# Antibody variants against a helical surface of a Pontibacillus dehydratase

The surface covered by the antibody was largely helical and rich in charge, with glutamates and aspartates lying among lysines, arginines and polar amides, and a loop contributing a proline. It belonged to a putative pterin-4-alpha-carbinolamine dehydratase from Pontibacillus.

Target sequence: MSTLSQTEIKQKHEDIPQWEVKDEVEIERVYTFAQYKDGLEFVQQIGTIADEKDHHPSIRLEYKEVIVALTSHDVGGLTNRDFDLAQRFDEVYENRK

Starting antibody Fv: VH: QVQLQESGPGLVKPSETLSLTCTVSGFSISEQHWHWVRQAPGKGLEWLGVILPTGRTYYNTPFTSRLTISVDTSKNQFSLKLSSVTAADTAVYYCARRNAQYLDHWGQGTLVTVSS VL: EIVLTQSPDFQSVTPKEKVTITCRASQSVDYNLHWYQQKPDQSPKLLIKHSSELASGIPSRFSGSGSGTDFTLTINSLEAEDAATYYCQQYYGHPITFGQGTKLEIK

Predicted complex (target, then binder):
């Protein structure tokens, strides 16, 4: 598995427009919630998905936000795995509404 | 419920432009990813392209010079234009919505025959 | 682009039998492999998402498995209404691609 090109990153980013691409090596999104408990439940859901796929984000649980960051450390950049997980996490967030 | 309905002429002459419209109901068109897929008689599914909420389009490589996908938010519709058609373009054309990684809603499909 | 190759192309099957259809990806798609059922003269219908998750309203006789490059769709006790063409699809890498289809007919 190799890192995605700048063109490929731009294309995949358009599927997850609420995520920020940082230095072409990381993607990050801030998810917002009305209550702390809802964020906690979201963390549990996305953590389960991460375990199933053996690919884990950085997750920070704040009072009304969950900050999620993804990169492929083993290759030092972004791969299809990162964008695939981001889409799965966005699906979870949208289904909770 | 989200519903998609293709419309347009069922017969198109060779060298002319095939033009179809997909009418979306039950959901706003402006925040989703809208796809066109076709299927020649007796054949498999062939992805044509997508239009994104930003208005940006991506087309399958064989169609990049002939295909235009556009959106009309005031009518909650998106459309397909395929120029310079031949008999090889005879197919059932489907519009579809992408949810995450899969196409969760499909139109009923419309047959377009390219014949003189 | 990621090529999906299904096997078999066609199978004549008997009701109540177990049927297995395979989809092989030219490179890993993780769990990003989805299945559609298309009955004659109908549009495709989502059957399984994310390799193994049944779509809403799909009977439990359908199941999916696999990850990476090798995936299976299983119909555990075939019914007459399952006569259809089945397609796998990925969007792990750009662009979306479909398998060529597997047609099931009842003997």
């Amino acid at each position: 598995m190799s890192t995605l090109s700048q063109t490929e990153i731009k294309q995949k980013h358009e599927d997850i427009p609420q995520w920020e691409v940082k230095d072409e090596v990381e993607i990050e999104r801030v998810y917002t919630f009305a209550q702390y408990k809802d964020g906690l439940e979201f963390v549990q859901q996305i953590g389960t998905i991460a375990d199933e796929k053996d690919h884990h984000p950085s997750i920070r649980l704040e009072y009304k936000e969950v900050i999620v960051a993804l990169t492929s450390h083993d290759v030092g950049g972004l791969t299809n795995r990162d964008f695939d997980l981001a889409q799965r996490f966005d699906e979870v967030y949208e289904n909770r509404k | 419920q989200v519903q998609l309905q293709e419309s347009g002429p069922g017969l198109v002459k060779p060298s002319e432009t095939l033009s179809l419209t997909c009418t979306v109901s039950g959901f706003s068109i402006s925040e989703q990813h809208w796809h066109w897929v076709r299927q020649a008689p007796g054949k498999g599914l062939e992805w044509l392209g997508v239009i994104l909420p930003t208005g940006r389009t991506y087309y399958n490589t064989p169609f990049t010079s002939r295909l235009t996908i556009s959106v009309d938010t005031s009518k909650n519709q998106f459309s397909l234009k395929l120029s310079s058609v031949t008999a090889a373009d005879t197919a059932v054309y489907y519009c579809a919505r992408r949810n995450a990684q899969y196409l969760d809603h499909w139109g009923q499909g419309t047959l377009v025959t390219v014949s003189s | 682009e990621i090529v999906l190759t299904q096997s078999p192309d066609f199978q004549s099957v008997t009701p109540k039998e177990k049927v297995t259809i395979t989809c092989r990806a030219s490179q890993s798609v993780d769990y990003n492999l989805h299945w559609y059922q298309q009955k004659p003269d109908q549009s495709p219908k989502l059957l399984i998402k994310h390799s193994s998750e049944l779509a809403s309203g799909i009977p439990s006789r359908f199941s999916g498995s696999g990850s990476g490059t090798d995936f299976t769709l299983t119909i555990n006790s075939l019914e007459a209404e399952d006569a259809a063409t089945y397609y796998c699809q990925q969007y792990y890498g750009h662009p979306i691609t479909f398998g060529q289809g597997t047609k099931l007919e009842i003997k």

All structures and outcomes were computed predictions, which real binding may not follow. Heavy- and light-chain residues carry the prefixes H: and L:, target residues have no prefix, and numbering is sequential along each chain. Each candidate was made from, and compared with, the best design so far, called the template.

## 1. H:H33K/H:A100R

H:His33 in CDR-H1 grazed Glu14 and Asp15, while H:Ala100 in CDR-H3 rested against Glu91. The mutations were predicted to be severely damaging, leaving no reliable pose. Nearby acids did not ensure that positive side chains would suit, perhaps because these long residues lacked room.

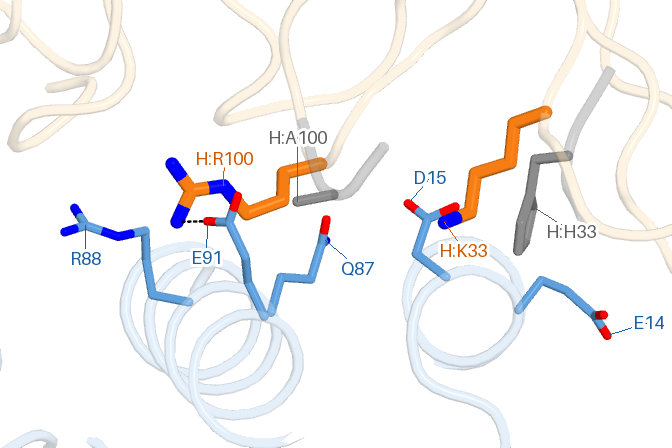
H:A100R and H:H33K are shown with old side chains in gray, new ones in orange, and target Glu14, Asp15, Gln87, Arg88 and Glu91 in blue. Here and below, any dashes link polar atoms that lie close in one sampled model; the text follows the consensus of the predictions, so the two can differ.

## 2. H:H33W/H:R98H

H:His33 lay at the edge of Glu14 and Asp15, and H:Arg98 in CDR-H3 formed a salt bridge with Asp15. This candidate ranked far lower and could not be placed with confidence. Histidine, shorter and mostly neutral, probably replaced arginine poorly, although the bulky tryptophan may also have interfered.

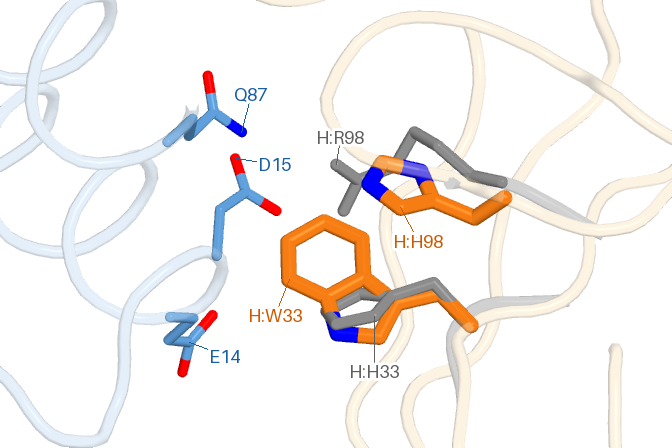
H:H33W/H:R98H is overlaid on the template's pose beside Glu14, Asp15 and Gln87.

## 3. H:R98Y/L:E53S

Both original residues formed salt bridges, H:Arg98 with Asp15 and L:Glu53 in CDR-L2 with Arg88. Replacing them was predicted to be highly damaging, and no dependable pose emerged. Lost charge pairing was a plausible cause, though the mutations could not be judged separately.

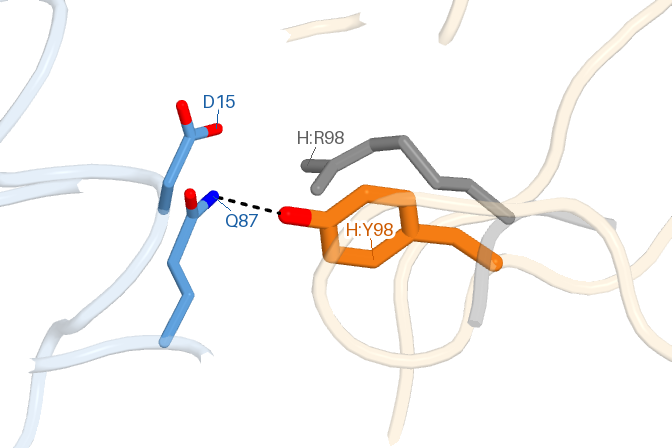
H:R98Y is shown with Asp15 and Gln87.

## 4. H:A100H/H:Q101D

In CDR-H3, H:Ala100 contacted Glu91, and H:Gln101 hydrogen-bonded to Asp84 and Gln87. The candidate ranked far below the template, with an uncertain pose. Aspartate may have been repelled by Asp84, and histidine may have crowded Glu91.

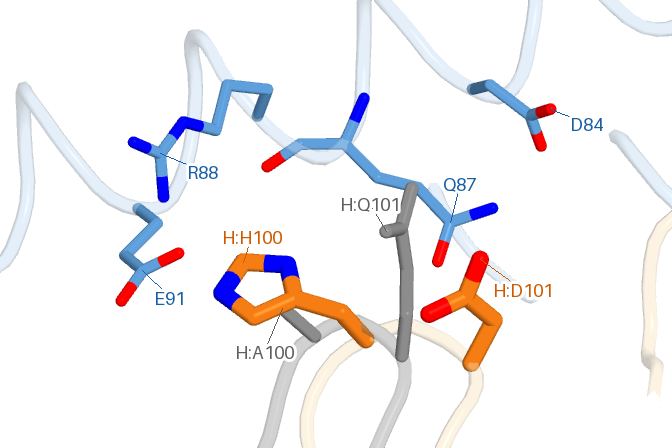
H:A100H/H:Q101D appears with Asp84, Gln87, Arg88 and Glu91.

## 5. H:Q101F/L:H94D

H:Gln101, the partner of Asp84 and Gln87, was mutated along with L:His94 in CDR-L3, which brushed Gln11. The pair was predicted to be tolerated, ranking about level, and the template was kept. In a shifted pose, H:Phe101 lay against Gln87 and Arg88, L:Asp94 had no lasting contact, and H:His33 engaged Glu14 and Asp15. The new contacts may have offset the lost hydrogen bonds.

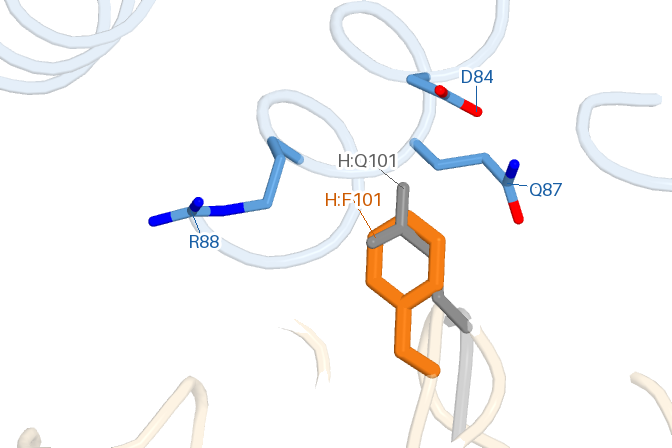
H:Q101F is drawn beside Asp84, Gln87 and Arg88.

## 6. H:L52Y/L:H94G

H:Leu52 in CDR-H2 leaned on Glu14, whereas L:His94 scarcely reached Gln11. Predicted to be strongly advantageous, this candidate became the template. H:Tyr52 packed against Glu14 and Asp15 and hydrogen-bonded to the latter, although H:Arg56 lost its salt bridge with Glu14. L:Gly94 made no stable contact. A ring bearing a hydroxyl plausibly suited the acidic patch better than leucine, but glycine may also have helped by freeing its loop.

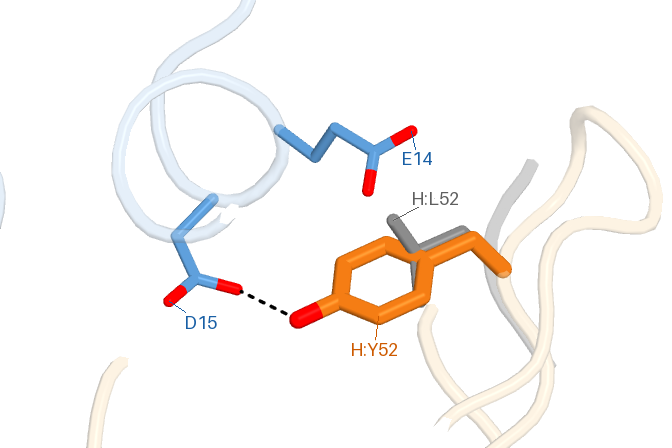
H:L52Y is shown next to Glu14 and Asp15.

## 7. L:D30Y/L:Y92T

L:Asp30 in CDR-L1 paired with Lys53 while sitting near the like-charged Asp84. L:Tyr92 in CDR-L3 covered Asn80, Arg81 and Asp84, and its backbone bonded to Lys12. The mutant ranked much lower and had no trustworthy pose. Any relief of repulsion was probably outweighed by losing the salt bridge, the aromatic packing or both.

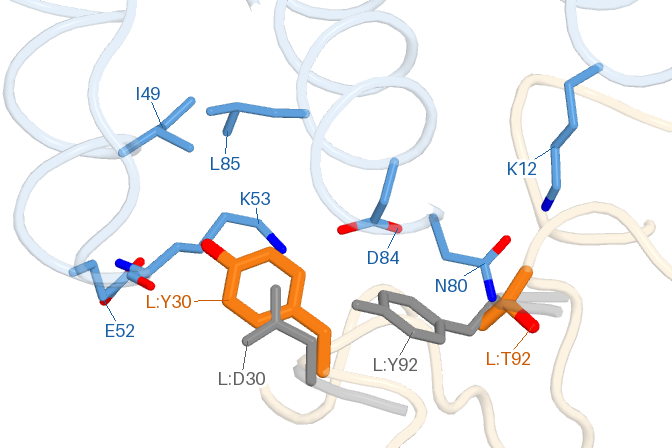
L:D30Y/L:Y92T is superimposed on the template's pose, with target residues including Lys12, Lys53, Asn80 and Asp84.

## 8. H:Y102I/L:Y92F

H:Tyr102 in CDR-H3 hydrogen-bonded to Glu91, and L:Tyr92 to the backbone of Arg81. Their replacement was predicted to be damaging. L:Phe92 preserved the packing but not the bond to Arg81, while H:Ile102 had no persistent contact. L:Lys49 also lost its salt bridge with Glu91, although H:Arg56 regained its own with Glu14. This suggested that one or both tyrosine hydroxyls mattered.

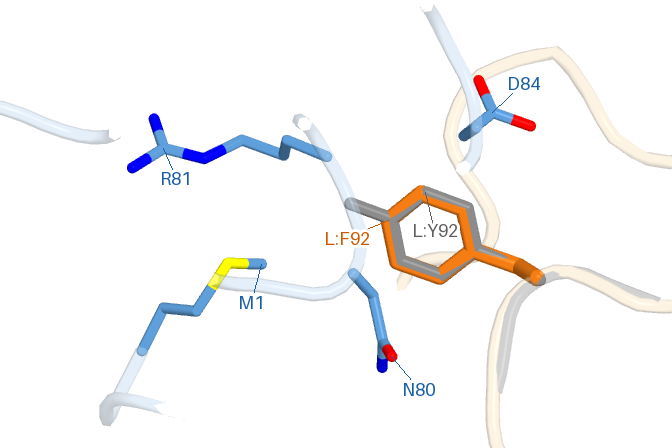
L:Y92F appears with Met1, Asn80, Arg81 and Asp84.

## 9. H:R56N/H:Y58T

In CDR-H2, H:Arg56 touched Glu14 but lay close to the positive Lys10, and H:Tyr58 contacted Gln11 and hydrogen-bonded to Glu14. The candidate ranked higher and was adopted as the template. H:Asn56 and H:Thr54 now bonded to Glu14, and H:His33 to its backbone. H:Thr58 only skimmed Gln11, and H:Tyr52 released Asp15. The smaller residues probably let the loop settle around Glu14 while removing the repulsion from Lys10.

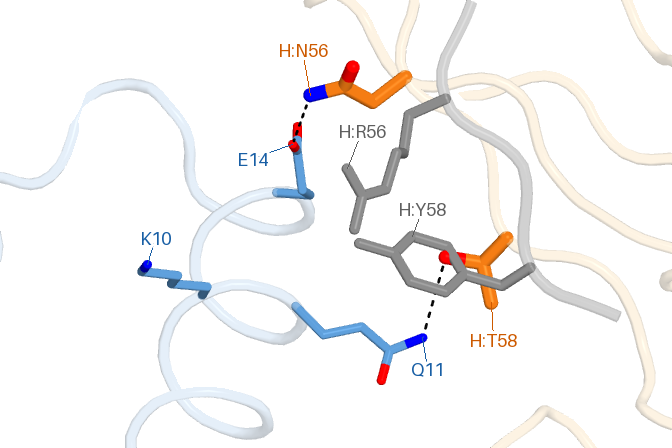
H:R56N/H:Y58T is drawn with Lys10, Gln11 and Glu14.

## 10. H:Y52K/H:T58N

H:Tyr52 rested on Glu14, and H:Thr58 made marginal contact with Gln11. These mutations were predicted to be damaging. H:Lys52 formed salt bridges with Glu14 and Asp15, but H:His33 and H:Thr54 lost their bonds to Glu14, and H:Asn58 remained peripheral. The new charge pairs apparently did not compensate for the ring and the surrounding hydrogen bonds.

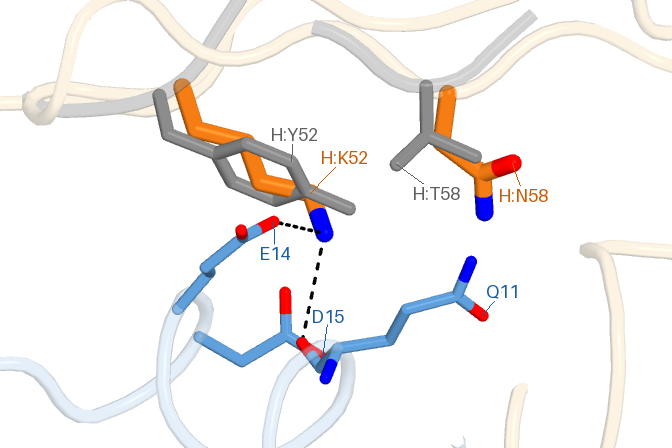
H:Y52K/H:T58N is shown beside Gln11, Glu14 and Asp15.

## 11. H:Y52N/L:Y91R

H:Tyr52 lay against Glu14, while L:Tyr91 in CDR-L3 packed against Asp15 and hydrogen-bonded to it. The resulting candidate ranked far lower. L:Arg91 made a salt bridge with Asp15 and H:Asn52 bonded to the Glu14 backbone, but H:His33 and H:Thr54 again lost their bonds to Glu14. Polar contacts alone seemed a poor substitute for aromatic shape here.

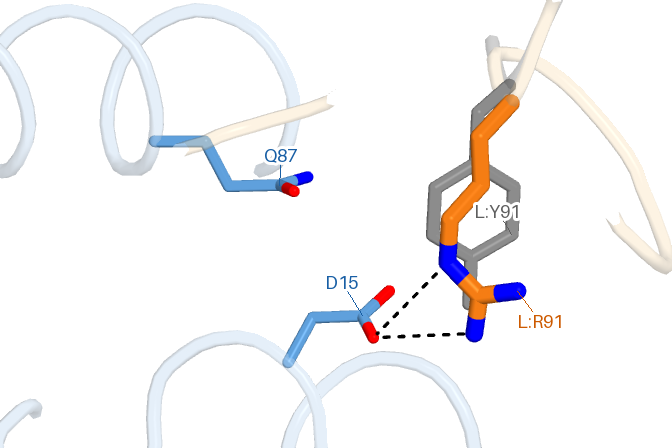
L:Y91R appears with Asp15 and Gln87.

## 12. H:P53F/L:Y91W

H:Pro53 in CDR-H2 just reached Glu14 and Pro17, and L:Tyr91 bonded to Asp15. The combination was predicted to be very damaging. H:Phe53 gained packing against Pro17, but L:Trp91 only grazed Lys12 and Asp15. A ring without the tyrosine hydroxyl may have been insufficient, or removing proline may have disturbed the loop around Glu14.

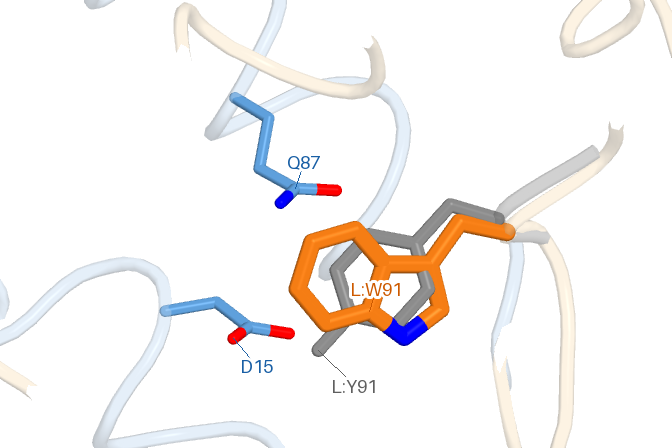
L:Y91W is drawn near Asp15 and Gln87.

## 13. H:N56S/H:Y102L

H:Asn56 and H:Tyr102 each combined packing with a hydrogen bond, to Glu14 and Glu91 respectively. This candidate ranked much lower than the template. H:Ser56 kept the bond without the packing, H:Leu102 hardly met Glu91, and the links from H:Gln101 to Gln87 and L:Glu53 to Arg88 were diminished or lost. As with isoleucine, an aliphatic residue at H:102 could not bond to Glu91, which probably contributed.

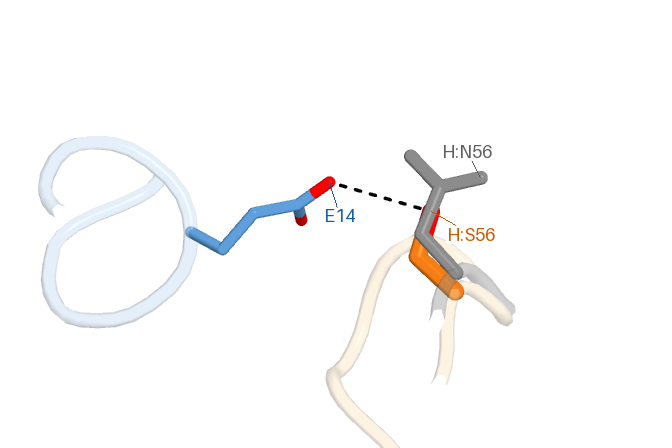
H:N56S is shown with Glu14.

## 14. L:K49Y/L:G93Y

The framework residue L:Lys49 formed a salt bridge with Glu91, and L:Gly93 in CDR-L3 lightly touched Lys12 and Asn80. With tyrosine at both positions, the candidate ranked lower. L:Tyr93 packed against Asn80, but L:Tyr49 scarcely contacted Glu91, and the bridge between L:Glu53 and Arg88 disappeared. The lost charge pairs likely outweighed the added packing.

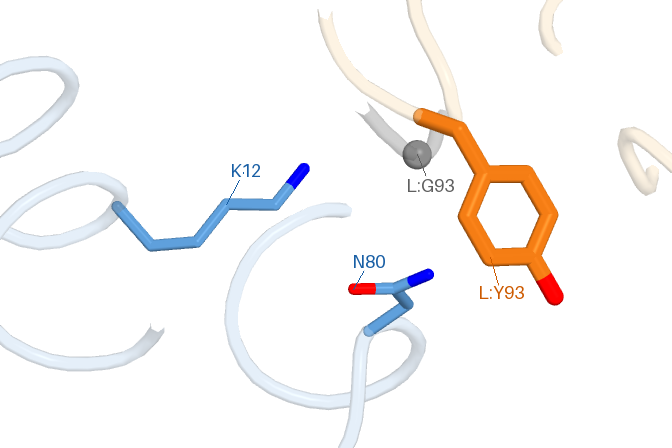
L:G93Y appears beside Lys12 and Asn80.

## 15. H:A100S/L:G93D

H:Ala100 sat against Glu91, while L:Gly93 offered little to Lys12 and Asn80. The mutations were predicted to be advantageous, and both were carried into the template. H:Ser100 retained the packing and added a hydrogen bond to Glu91. L:Asp93 formed a salt bridge with Lys12 and contacted Asn80, although the L:Tyr92 backbone no longer bonded to Lys12. Either or both may have helped by supplying a polar partner with little added bulk.

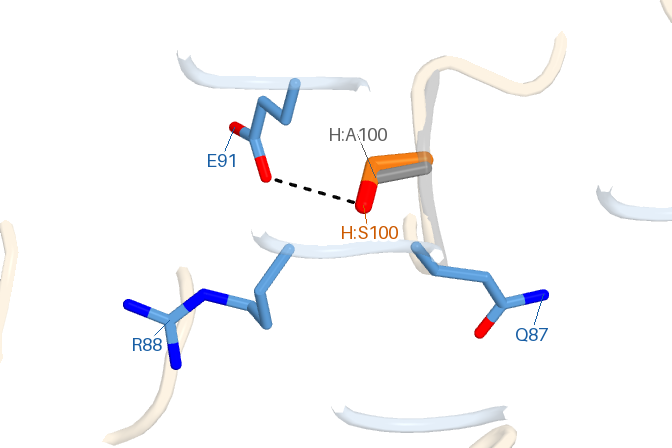
H:A100S is drawn with Gln87, Arg88 and Glu91.

## 16. L:Y92N/L:D93N

L:Tyr92 covered Asn80 and Asp84, and L:Asp93 paired with Lys12. The double asparagine candidate ranked lower. L:Asn92 merely brushed Lys12, L:Asn93 held no consistent contact, and L:Tyr31 left Glu52 and Lys53. Removing both ring and charge probably loosened this side of the interface.

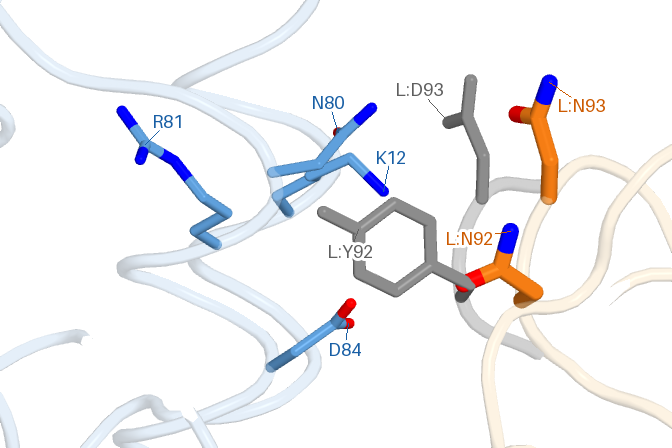
L:Y92N/L:D93N is shown with Lys12, Asn80, Arg81 and Asp84.

## 17. H:Y52L/H:N56R

H:Tyr52 and H:Asn56 both lay against Glu14, the asparagine also hydrogen-bonding to it. Restoring the starting residues was predicted to be damaging. H:Leu52 still contacted Glu14 and H:Arg56 formed a salt bridge with it, but H:Thr54 disengaged. Glu14 again seemed better served by close neutral partners than by a long cation.

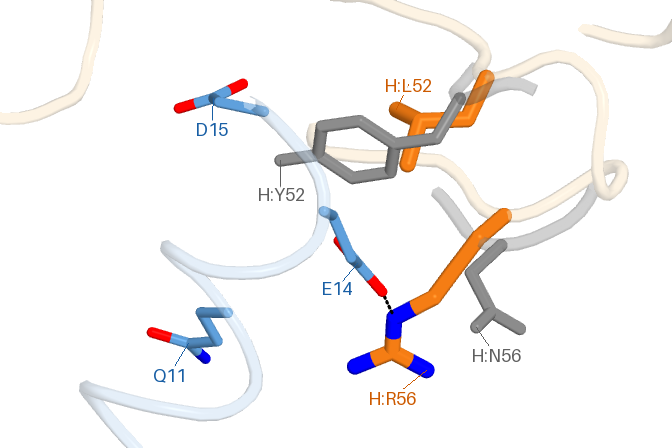
H:Y52L/H:N56R appears with Gln11, Glu14 and Asp15.

## 18. H:T54N/L:H50Y

H:Thr54 touched and bonded to Glu14, while L:His50 in CDR-L2 spanned Arg88 and Glu91 and bonded to the latter. The candidate ranked far lower. H:Asn54 retained only its hydrogen bond and L:Tyr50 only the Arg88 contact, and H:Ser100 and H:Gln101 each lost interactions. The larger ring may have displaced CDR-H3, although the loss of threonine packing could also have mattered.

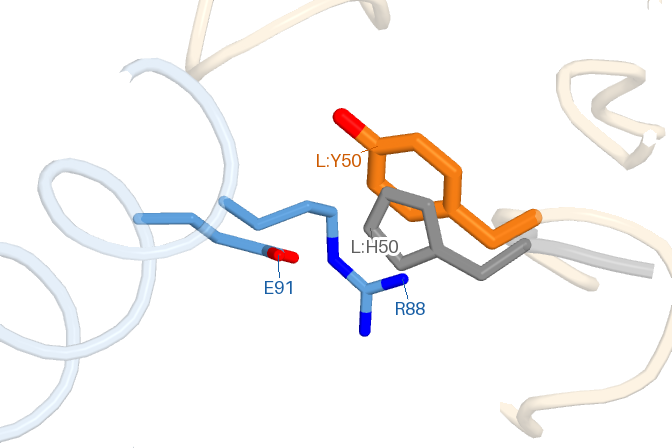
L:H50Y is drawn beside Arg88 and Glu91.

## The final design and the target's preferences

Candidate 15 was the best overall, combining H:L52Y/H:R56N/H:Y58T/H:A100S with L:G93D/L:H94G. It ranked far higher than the starting antibody, and its interface was predicted with confidence.

Final sequence: VH: QVQLQESGPGLVKPSETLSLTCTVSGFSISEQHWHWVRQAPGKGLEWLGVIYPTGNTTYNTPFTSRLTISVDTSKNQFSLKLSSVTAADTAVYYCARRNSQYLDHWGQGTLVTVSS VL: EIVLTQSPDFQSVTPKEKVTITCRASQSVDYNLHWYQQKPDQSPKLLIKHSSELASGIPSRFSGSGSGTDFTLTINSLEAEDAATYYCQQYYDGPITFGQGTKLEIK

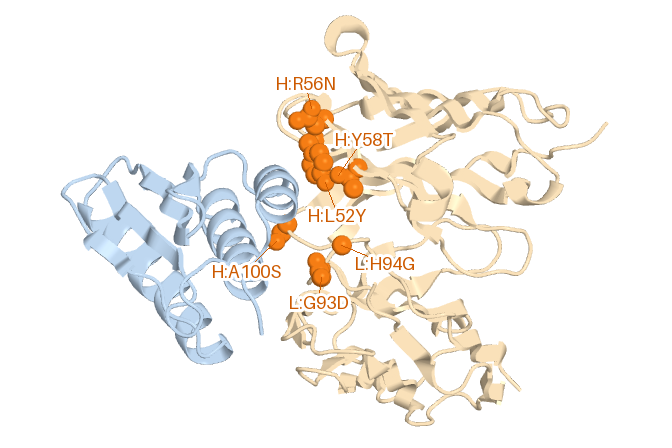
The final complex is shown with the target in pale blue, the binder in pale orange and the side chains that differ from the start as orange spheres.

Because mutations came in pairs, preferences at single positions remained inferences. Around Glu14, the predictions favored tyrosine at H:52 with compact hydrogen-bonding partners at H:His33, H:Thr54 and H:Asn56, accompanied by a small residue at H:58. Asp15 was best matched by the charge of H:Arg98 and the ring and hydroxyl of L:Tyr91.

Around Glu91, they favored a small hydroxyl side chain at H:100 together with H:Tyr102, L:Lys49 and L:His50. H:Gln101 and L:Asn32 offered neutral amides to Asp84, although phenylalanine at H:101 was tolerated in one pairing. The target's Lys53, Arg88 and Lys12 were met by the acids L:Asp30, L:Glu53 and L:Asp93, with L:Tyr31 and L:Tyr92 providing packing and glycine at L:94.

The predictions disfavored candidates with bulky residues at H:100, an acid at H:101, aliphatic residues at H:102 or replacements for H:Arg98. They also disfavored those that placed long cations at H:33, H:52, H:56 or L:91. On the acidic patches of this target, the favored course was to keep the salt bridges to Asp15 and Glu91 and add closely fitting, neutral hydrogen-bond donors.